Engineer: This site asks one antibody to satisfy two kinds of chemistry: an acidic loop with a histidine in it, and a helical face where greasy side chains lie among charged ones. The target is a RimI-like ribosomal protein S18 acetylase from Sulfitobacter.

Target sequence: MTPVMIRPARALDAGKLADILAAANSTLEWLPDLYTSAEEIKLIGIMIEANWVRMAIVDDEIAGFIARKGTEIHALALRPNLQGTGVARTLMLDAQRNAKKLGLWSYQANDRATRFYGKAGFIEVARTDGADNDAHLPDIRFEWYREEV

Starting Fv, numbered sequentially along each chain: VH: EVQLQESGPSLVKPSQTLSLTCSVTGDSVTSEFWSWIRKFPGNKLEYMGYISIKGSTYYHPSLKSRISITRDTSKNQYYLQLNSVTTEDTATYYCARLSLDYWGQGTSVTVSS VL: DIVLTQSPATLSVTPGDSVSLSCRASQSVDFHLHWYQQKSHESPRLLIKYLALLESGIPSRFSGSGSGTDFTLSINSVETEDFGMYFCQQSSQRPKTFGGGTKLEIK

Predicted structure:
């Protein structure tokens, strides 16, 4: 059992979160390199300033993060060596605890992510040709709704 | 490196079909999504639609009944057809890559009797 | 459709002035706001993508800022080559839409 602490990201974390995102993306052989490291740090910094970003901490190190504005999840990324250890589930449960509904886009080619979202209770509601995402790759719309008591 | 060039008539009569060609060099029409945009007198820009990597299309809802975007992979060209034009279709027409980072030079089209 | 309203319609300045151009969206577009320059007889040129990312080859005197519905293009120390039209554009929702433009002209 890996104890996981969740806290808001701070401006000083942007570089480490960009490294995590880059490392996670590097495991996806089909995903093109879209942004420089400086550009990614700036984009993450904008999200941190907007209070979208929460981080998972394991053994005093940043293990991953989730970026969410209201009901929309914009990013979920983990260090590659922590895949399948419950960190992503912990970040998702943190988001689900604080929302009645959530939505996100996942690349159709990302089999691990689509299986993860299915297990997390998301349902597929749409597929696109990818014109609206930065990679121009086909994606899937997933939505989750909290069950009412 | 990526270059786009529009070609076609500069004058079209009302009720006719406007047909434009975009010639692409430095990239393939099947490697990316390709768009048409127009700029009306008075500097109003309108995104008209695109053709995808797989050849499927998206059209602006206001144009959907009149517009067609097609391509010819052997010529590395893609095309705009706009049916039943009126004087309100007078504009400069641009082809562009989907991200709108590369644009053609534009071609001026006047619709008048 | 998301309406983008740019103001002012015309901005007259002397080279060396610093200026700000406004773009307001009818609903949130998050970071999906881009800025273009168009000089006379030229095609639009991408300046800034995704709110604040300066396109390669664009001078650092250009910057973008804002949030959600209110956006600003800033030009620090305007140069003579900067005069022309400026458009904002959103890619958050279909159809992609443009603002009506701001003309930056010499006083």
């Amino acid at each position: 059992m890996t104890p996981v602490m969740i806290r808001p990201a701070r401006a000083l974390d942007a570089g480490k979160l960009a490294d995590i995102l880059a490392a996670a993306n590097s495991t996806l052989e089909w995903l093109p390199d879209l942004y420089t490291s400086a550009e990614e740090i700036k984009l993450i910094g904008i999200m941190i300033e907007a209070n979208w970003v929460r981080m998972a901490i394991v053994d005093d190190e940043i293990a991953g993060f989730i970026a969410r504005k209201g009901t929309e999840i914009h990013a979920l990324a983990l260090r590659p060596n922590l895949q399948g250890t419950g960190v992503a589930r912990t970040l998702m449960l943190d988001a689900q605890r604080n929302a009645k509904k959530l939505g996100l886009w996942s690349y159709q080619a990302n089999d691990r992510a689509t299986r993860f979202y299915g297990k997390a209770g998301f349902i597929e509601v749409a597929r696109t040709d990818g014109a609206d995402n930065d990679a121009h790759l086909p994606d899937i719309r997933f939505e989750w709704y909290r069950e009412e008591v | 490196e990526v270059q786009l060039q529009e070609s076609g008539p500069s004058l079209v009569k009302p009720s006719q079909t406007l047909s434009l060609t975009c010639s692409v060099t430095g990239d393939s029409v099947t490697s990316e999504f390709w768009s048409w945009i127009r700029k009306f007198p008075g500097n109003k820009l309108e995104y008209m639609g695109y053709i995808s990597i797989k050849g499927s299309t998206y059209y602006h809802p206001s144009l959907k009944s009149r517009i067609s975007i097609t391509r010819d992979t052997s010529k590395n060209q893609y095309y705009l057809q706009l049916n039943s034009v009126t004087t309100e279709d007078t504009a400069t027409y641009y082809c562009a890559r989907l991200s709108l980072d590369y644009w053609g030079q534009g071609t001026s089209v006047t619709v008048s009797s | 459709d998301i309406v983008l309203t740019q103001s002012p319609a015309t901005l007259s300045v002397t080279p060396g002035d610093s200026v700000s151009l406004s773009c307001r969206a009818s609903q949130s577009v998050d970071f999906h706001l881009h800025w273009y320059q168009q000089k006379s007889h030229e095609s639009p040129r991408l300046l800034i993508k995704y709110l604040a990312l300066l396109e390669s080859g664009i001078p650092s005197r250009f910057s973008g800022s804002g949030s959600g519905t209110d956006f600003t293009l800033s030009i620090n120390s305007v140069e003579t080559e900067d005069f022309g039209m400026y458009f904002c554009q959103q890619s958050s929702q279909r159809p992609k839409t443009f603002g009506g433009g701001t003309k930056l002209e010499i006083k």

How do they meet?

Analyst: VH covers the target's loop at Asp129, Ala131 and His136. VL reaches its Asp132 and Asp134, the helix from Glu39 to Ile46, and Tyr35, Trp52 and Lys69. All the structures and outcomes here are computed predictions, untested by experiment.

Engineer: Does VL p.Ala52Val give the target a stronger partner than the starting design?

Analyst: Yes, a stronger predicted partner, and it becomes the incumbent. VL Ala52 only grazes the target's Lys42 and Ile46, whereas valine packs against both. Its extra methyl groups probably fill space beside the helix, outweighing the loss of the VL Lys49 salt bridge to target Glu39 and of VL Leu51's contact with Ile46.

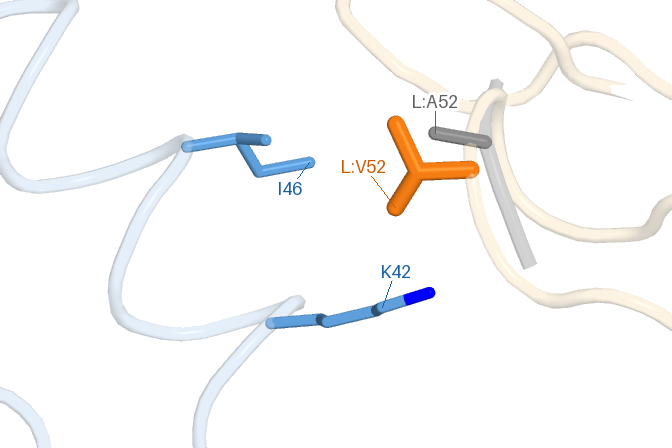
VL p.Ala52Val beside Lys42 and Ile46, with the old side chain gray, the new one orange and target residues blue. Throughout, dashed lines are the polar contacts of just the one model drawn; only those that persist from model to model count as bonds in the text.

Engineer: What is the net effect of VH p.Phe33Tyr with VL p.Leu54Val/p.Arg94Ser?

Analyst: A large net loss in predicted binding, with no reliable pose. In the incumbent, VH Phe33 lies against the target's Asp129, Ala131 and His136, VL Leu54 brushes Glu39, and VL Arg94 pairs with Asp132. Serine cannot supply that positive charge, but the blame could lie with any of the replacements.

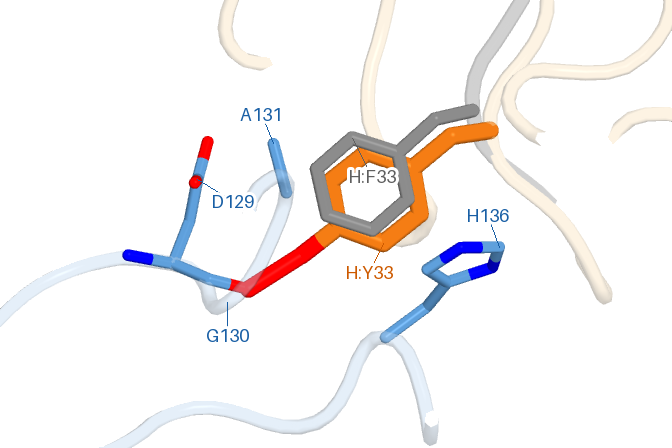
VH p.Phe33Tyr with target Asp129, Gly130, Ala131 and His136.

Engineer: Tell me what VH p.Glu32His/p.Ser99Asn with VL p.Leu53Glu does to affinity.

Analyst: It lowers predicted affinity sharply, and the mutant's placement is uncertain. In the incumbent, VH Glu32 hydrogen-bonds to target His136, which VH Ser99 just reaches. VL Leu53 nestles among the target's Tyr35, Glu39, Lys42 and Leu43. A carboxylate there could be costly to bury and be repelled by Glu39, though this mutant doesn't isolate that.

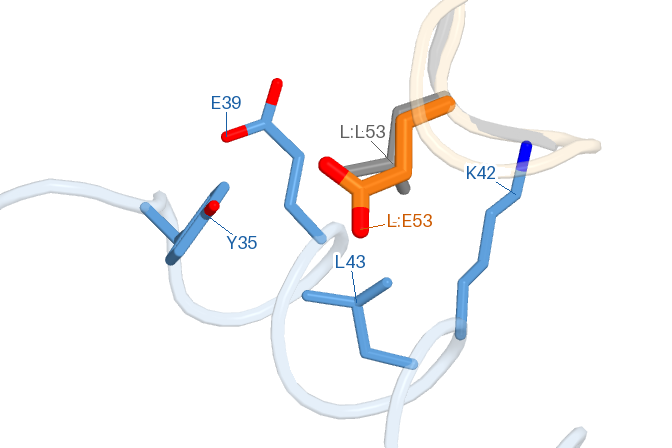
VL p.Leu53Glu laid onto the earlier design's pose, with target Tyr35, Glu39, Lys42 and Leu43.

Engineer: What happens to affinity with VH p.Ser52Lys/p.Leu98His and VL p.Arg94Pro?

Analyst: Predicted affinity falls steeply, and no trustworthy complex emerges. A long lysine replaces a serine at the edge of target Asp129, a polar ring replaces the leucine against Ala131 and His136, and proline removes the charge facing Asp132. Any of these could disturb the fit to the loop.

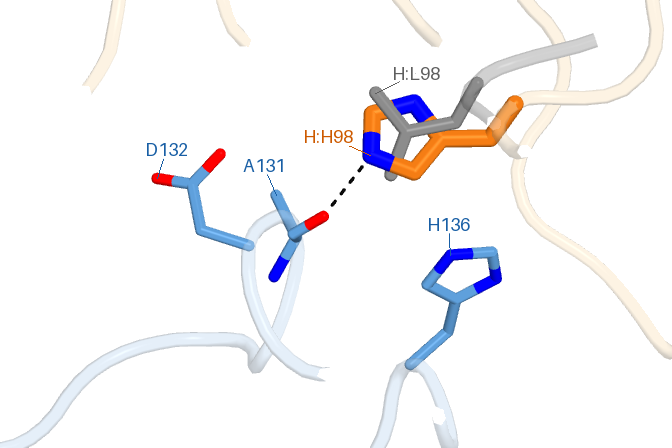
VH p.Leu98His with target Ala131, Asp132 and His136.

Engineer: Does VH p.Tyr50Asn with VL p.Phe31Trp/p.Tyr50Asp make a stronger partner?

Analyst: No, a far weaker one by prediction, again without a dependable pose. The incumbent's tyrosines both pack and hydrogen-bond, VH Tyr50 at target Asp129 and VL Tyr50 at Asp134. The mutant loses those rings, probably sets acid against acid, and enlarges VL Phe31, which rests on the target's Ile46 and Trp52. I can't separate the effects.

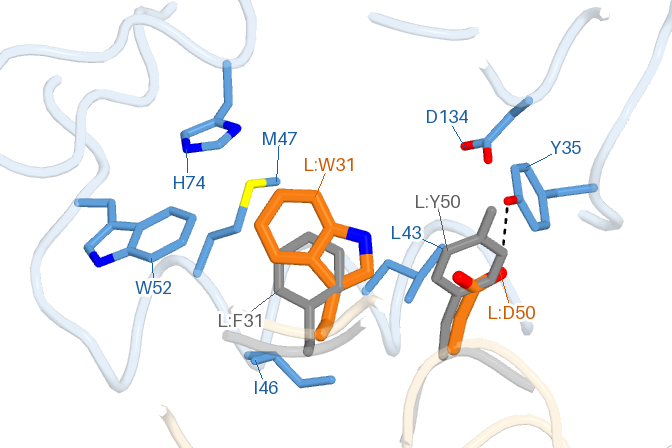
VL p.Phe31Trp/p.Tyr50Asp with target Tyr35, Leu43, Ile46, Met47, Trp52, His74 and Asp134.

Engineer: What is the net effect of VH p.Phe33His alone?

Analyst: A net loss in modelled binding. Histidine gains a hydrogen bond to the target's Asp129 backbone and stays on Ala131, but loses phenylalanine's packing with Asp129 and His136. Broad nonpolar coverage seems worth more here than that bond.

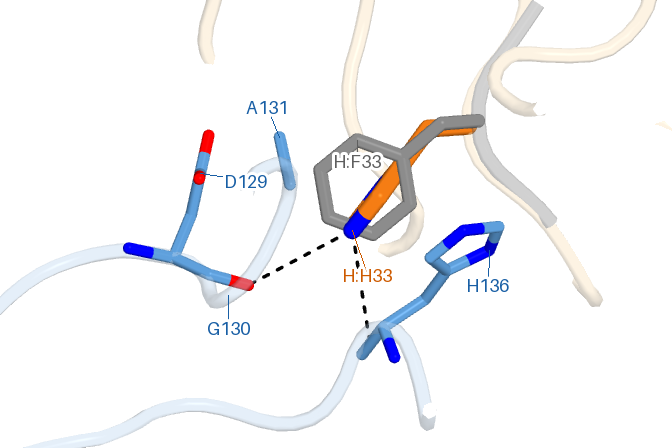
VH p.Phe33His with target Asp129, Gly130, Ala131 and His136.

Engineer: Tell me what VH p.Ser52Gly does to affinity.

Analyst: It raises predicted affinity, so this mutant is the new incumbent. Serine hardly meets target Asp129, and glycine has no lasting contact at all. The gains appear elsewhere: VH Ser56 now packs and hydrogen-bonds with Asp129, and VL Phe31 reaches target Met47. Removing the side chain may let the binder's loop settle closer.

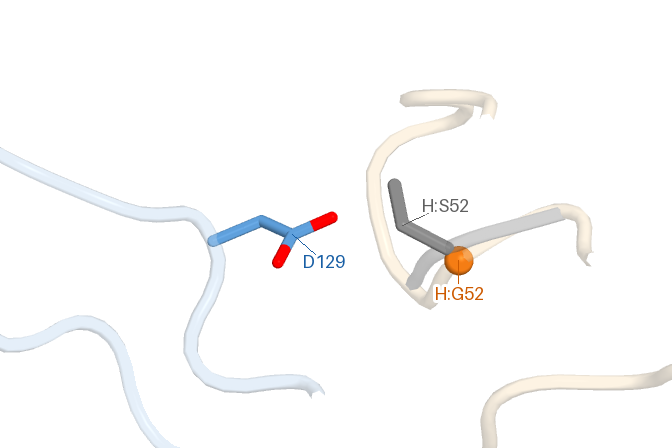
VH p.Ser52Gly near target Asp129.

Engineer: What happens with VL p.Arg94Thr?

Analyst: Predicted affinity falls. Arginine forms a salt bridge with target Asp132, which the short, neutral threonine scarcely reaches, and VH Tyr50 also stops packing on Asp129. This position appears to need length and positive charge.

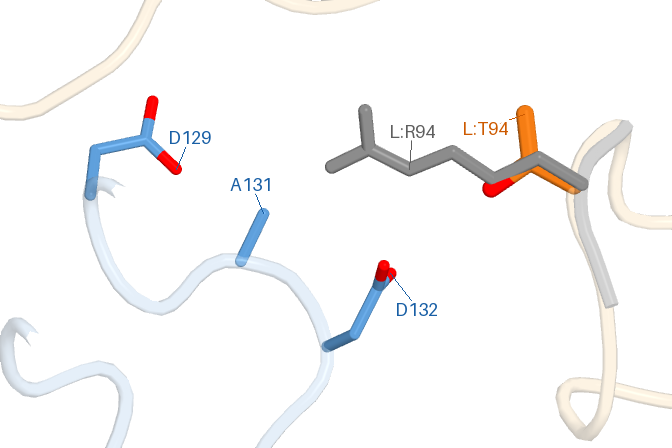
VL p.Arg94Thr with target Asp129, Ala131 and Asp132.

Engineer: Does VH p.Ile53Thr with VL p.His32Arg/p.Leu51Met give a stronger partner?

Analyst: Yes, a stronger one in the model, and all these replacements carry forward. VL His32 and Leu51 have no persistent target contact in the outgoing incumbent. Arginine now forms a salt bridge with Asp134, and flexible methionine packs on Ile46, while VH Thr53 gives up isoleucine's faint touch on His136. The new contacts suit acidic and greasy partners respectively, but no single replacement can take the credit.

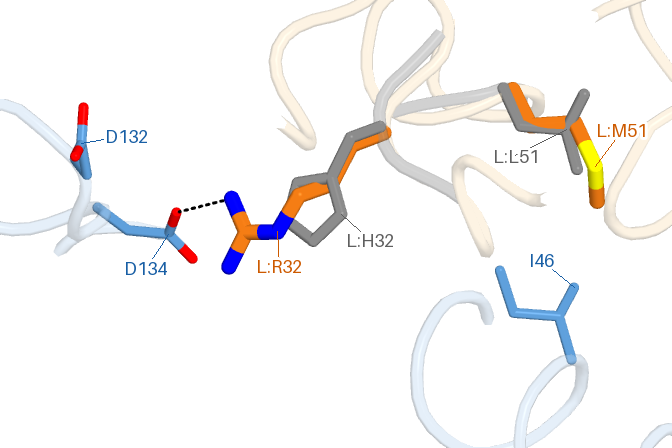
VL p.His32Arg/p.Leu51Met with target Ile46, Asp132 and Asp134.

Engineer: What is the net effect of VH p.Glu32Thr/p.Phe33Tyr/p.Leu98Lys?

Analyst: A large predicted loss. Tyrosine keeps phenylalanine's packing and adds a hydrogen bond to the target's Asp129 backbone, and VL Arg94 gains a salt bridge to Asp129 and packing on Asp132. But threonine loses glutamate's hydrogen bond to His136, lysine loses leucine's packing on Ala131, VH Ser99 lets go of His136, and VH Ser56 leaves Asp129. Together, the replacements seem to loosen the hold on this loop.

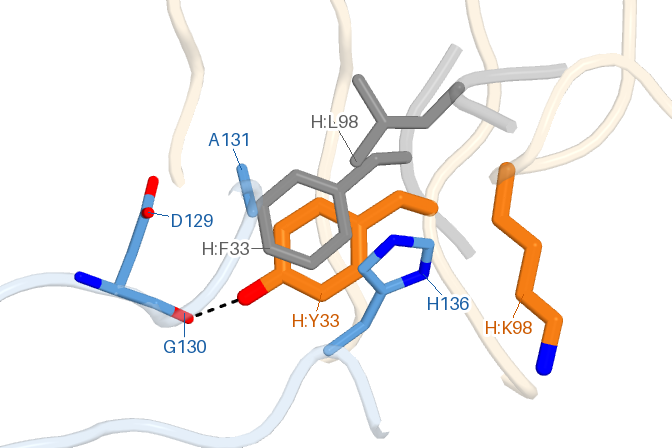
VH p.Phe33Tyr/p.Leu98Lys with target Asp129, Gly130, Ala131 and His136.

Engineer: Tell me what VL p.Ser28Glu does to affinity.

Analyst: It leaves predicted affinity about unchanged, so the incumbent stays. A hydrogen bond to target Lys69 becomes a salt bridge. VL Asp30 already pairs with that lysine, so another acid may add little.

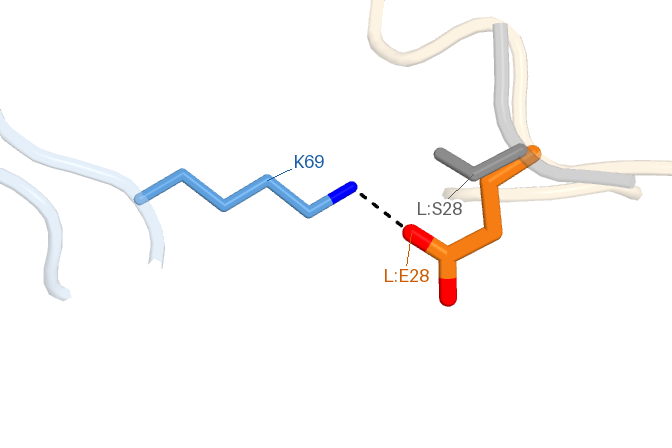
VL p.Ser28Glu with target Lys69.

Engineer: What happens with VH p.Ser56Lys and VL p.Leu53Trp/p.Arg94Lys?

Analyst: Predicted affinity plunges, with no credible pose to inspect. Lysines might seem suited to the target's Asp129 and Asp132, but they replace a compact hydrogen-bonding serine and arginine's broader charged group. Tryptophan may also crowd leucine's niche between target Tyr35 and the helix. The cause remains unresolved.

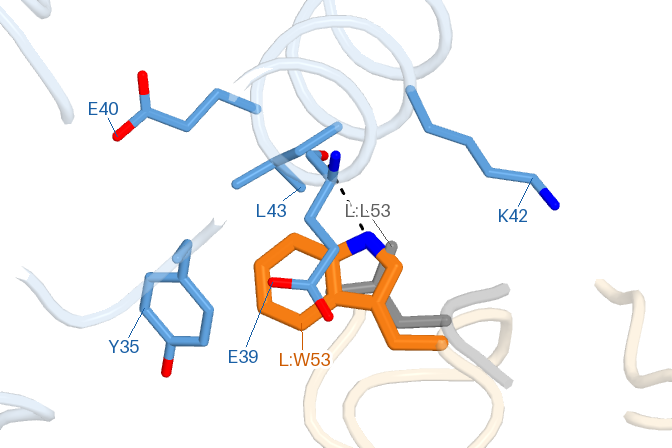
VL p.Leu53Trp with target Tyr35, Glu39, Glu40, Lys42 and Leu43.

Engineer: Does VH p.Glu32Asp make a stronger partner?

Analyst: No, a roughly equivalent one in the prediction, and glutamate stays. The shorter aspartate loses the packing against target His136 but keeps the hydrogen bond, suggesting that the carboxylate matters more than the length.

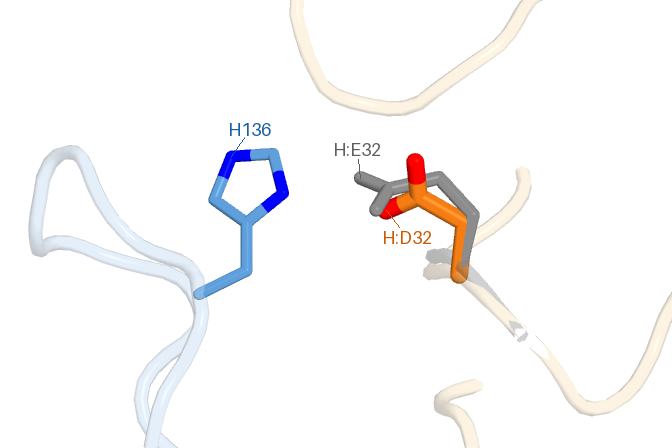
VH p.Glu32Asp with target His136.

Engineer: What is the net effect of VL p.Val52Pro?

Analyst: A large loss in computed binding. Proline still packs on the target's Lys42 and Ile46, so its own contacts don't explain it. VL Tyr50 gains packing on Asp134, but VL Phe31 loses Met47 and VL Met51 loses Ile46. Proline's constrained backbone may shift its neighbors.

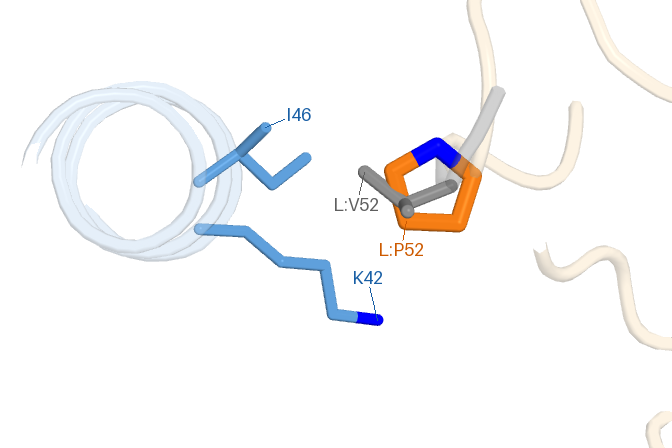
VL p.Val52Pro with target Lys42 and Ile46.

Engineer: Tell me what VH p.Phe33Leu does to affinity.

Analyst: It lowers predicted affinity greatly. Leucine keeps the target's Ala131 and His136 but misses Asp129, and VH Ser56 stops packing there too. Taken with the histidine mutant, this suggests the position needs a broad, flat ring, and that being greasy is not enough.

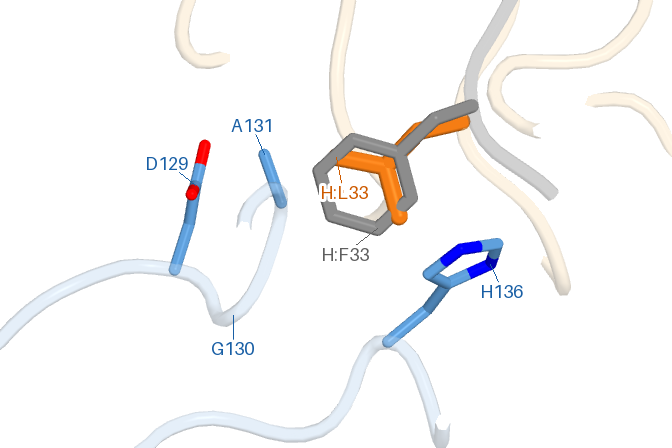
VH p.Phe33Leu with target Asp129, Gly130, Ala131 and His136.

Engineer: Which design is best overall?

Analyst: The one carrying VH p.Ser52Gly/p.Ile53Thr and VL p.His32Arg/p.Leu51Met/p.Ala52Val. It is predicted to bind far better than the start, with a confidently modelled interface.

Final sequences: VH: EVQLQESGPSLVKPSQTLSLTCSVTGDSVTSEFWSWIRKFPGNKLEYMGYIGTKGSTYYHPSLKSRISITRDTSKNQYYLQLNSVTTEDTATYYCARLSLDYWGQGTSVTVSS VL: DIVLTQSPATLSVTPGDSVSLSCRASQSVDFRLHWYQQKSHESPRLLIKYMVLLESGIPSRFSGSGSGTDFTLSINSVETEDFGMYFCQQSSQRPKTFGGGTKLEIK

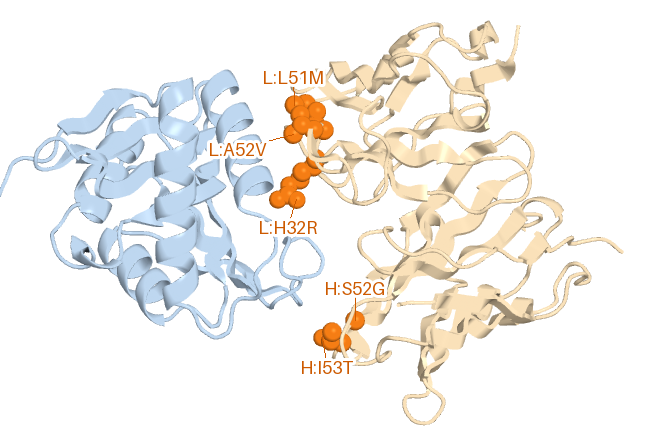
The whole final complex, with the target pale blue, the binder pale orange and side chains that differ from the start as orange spheres.

Engineer: What does this target want from a binder?

Analyst: Over its loop from Asp129 to His136, the predictions favor phenylalanine at VH 33, an acid at VH 32, and glycine at VH 52 with Ser56 free to reach Asp129. Arginines at VL 94 and VL 32 answer Asp132 and Asp134, although the latter's benefit is only seen in combination. Along the target's helix, they favor nonpolar side chains: valine at VL 52, alongside VL Phe31, Met51 and Leu53. VH Leu98 and Tyr50 on both chains also carry the interface, but like VL Leu53 they are only replaced in groups, so keeping them is the cautious choice.

The predictions argue against proline at VL 52, a smaller side chain at VH 33 and a short, neutral one at VL 94. An added hydrogen bond or salt bridge is no guarantee of better modelled binding, especially when it costs packing.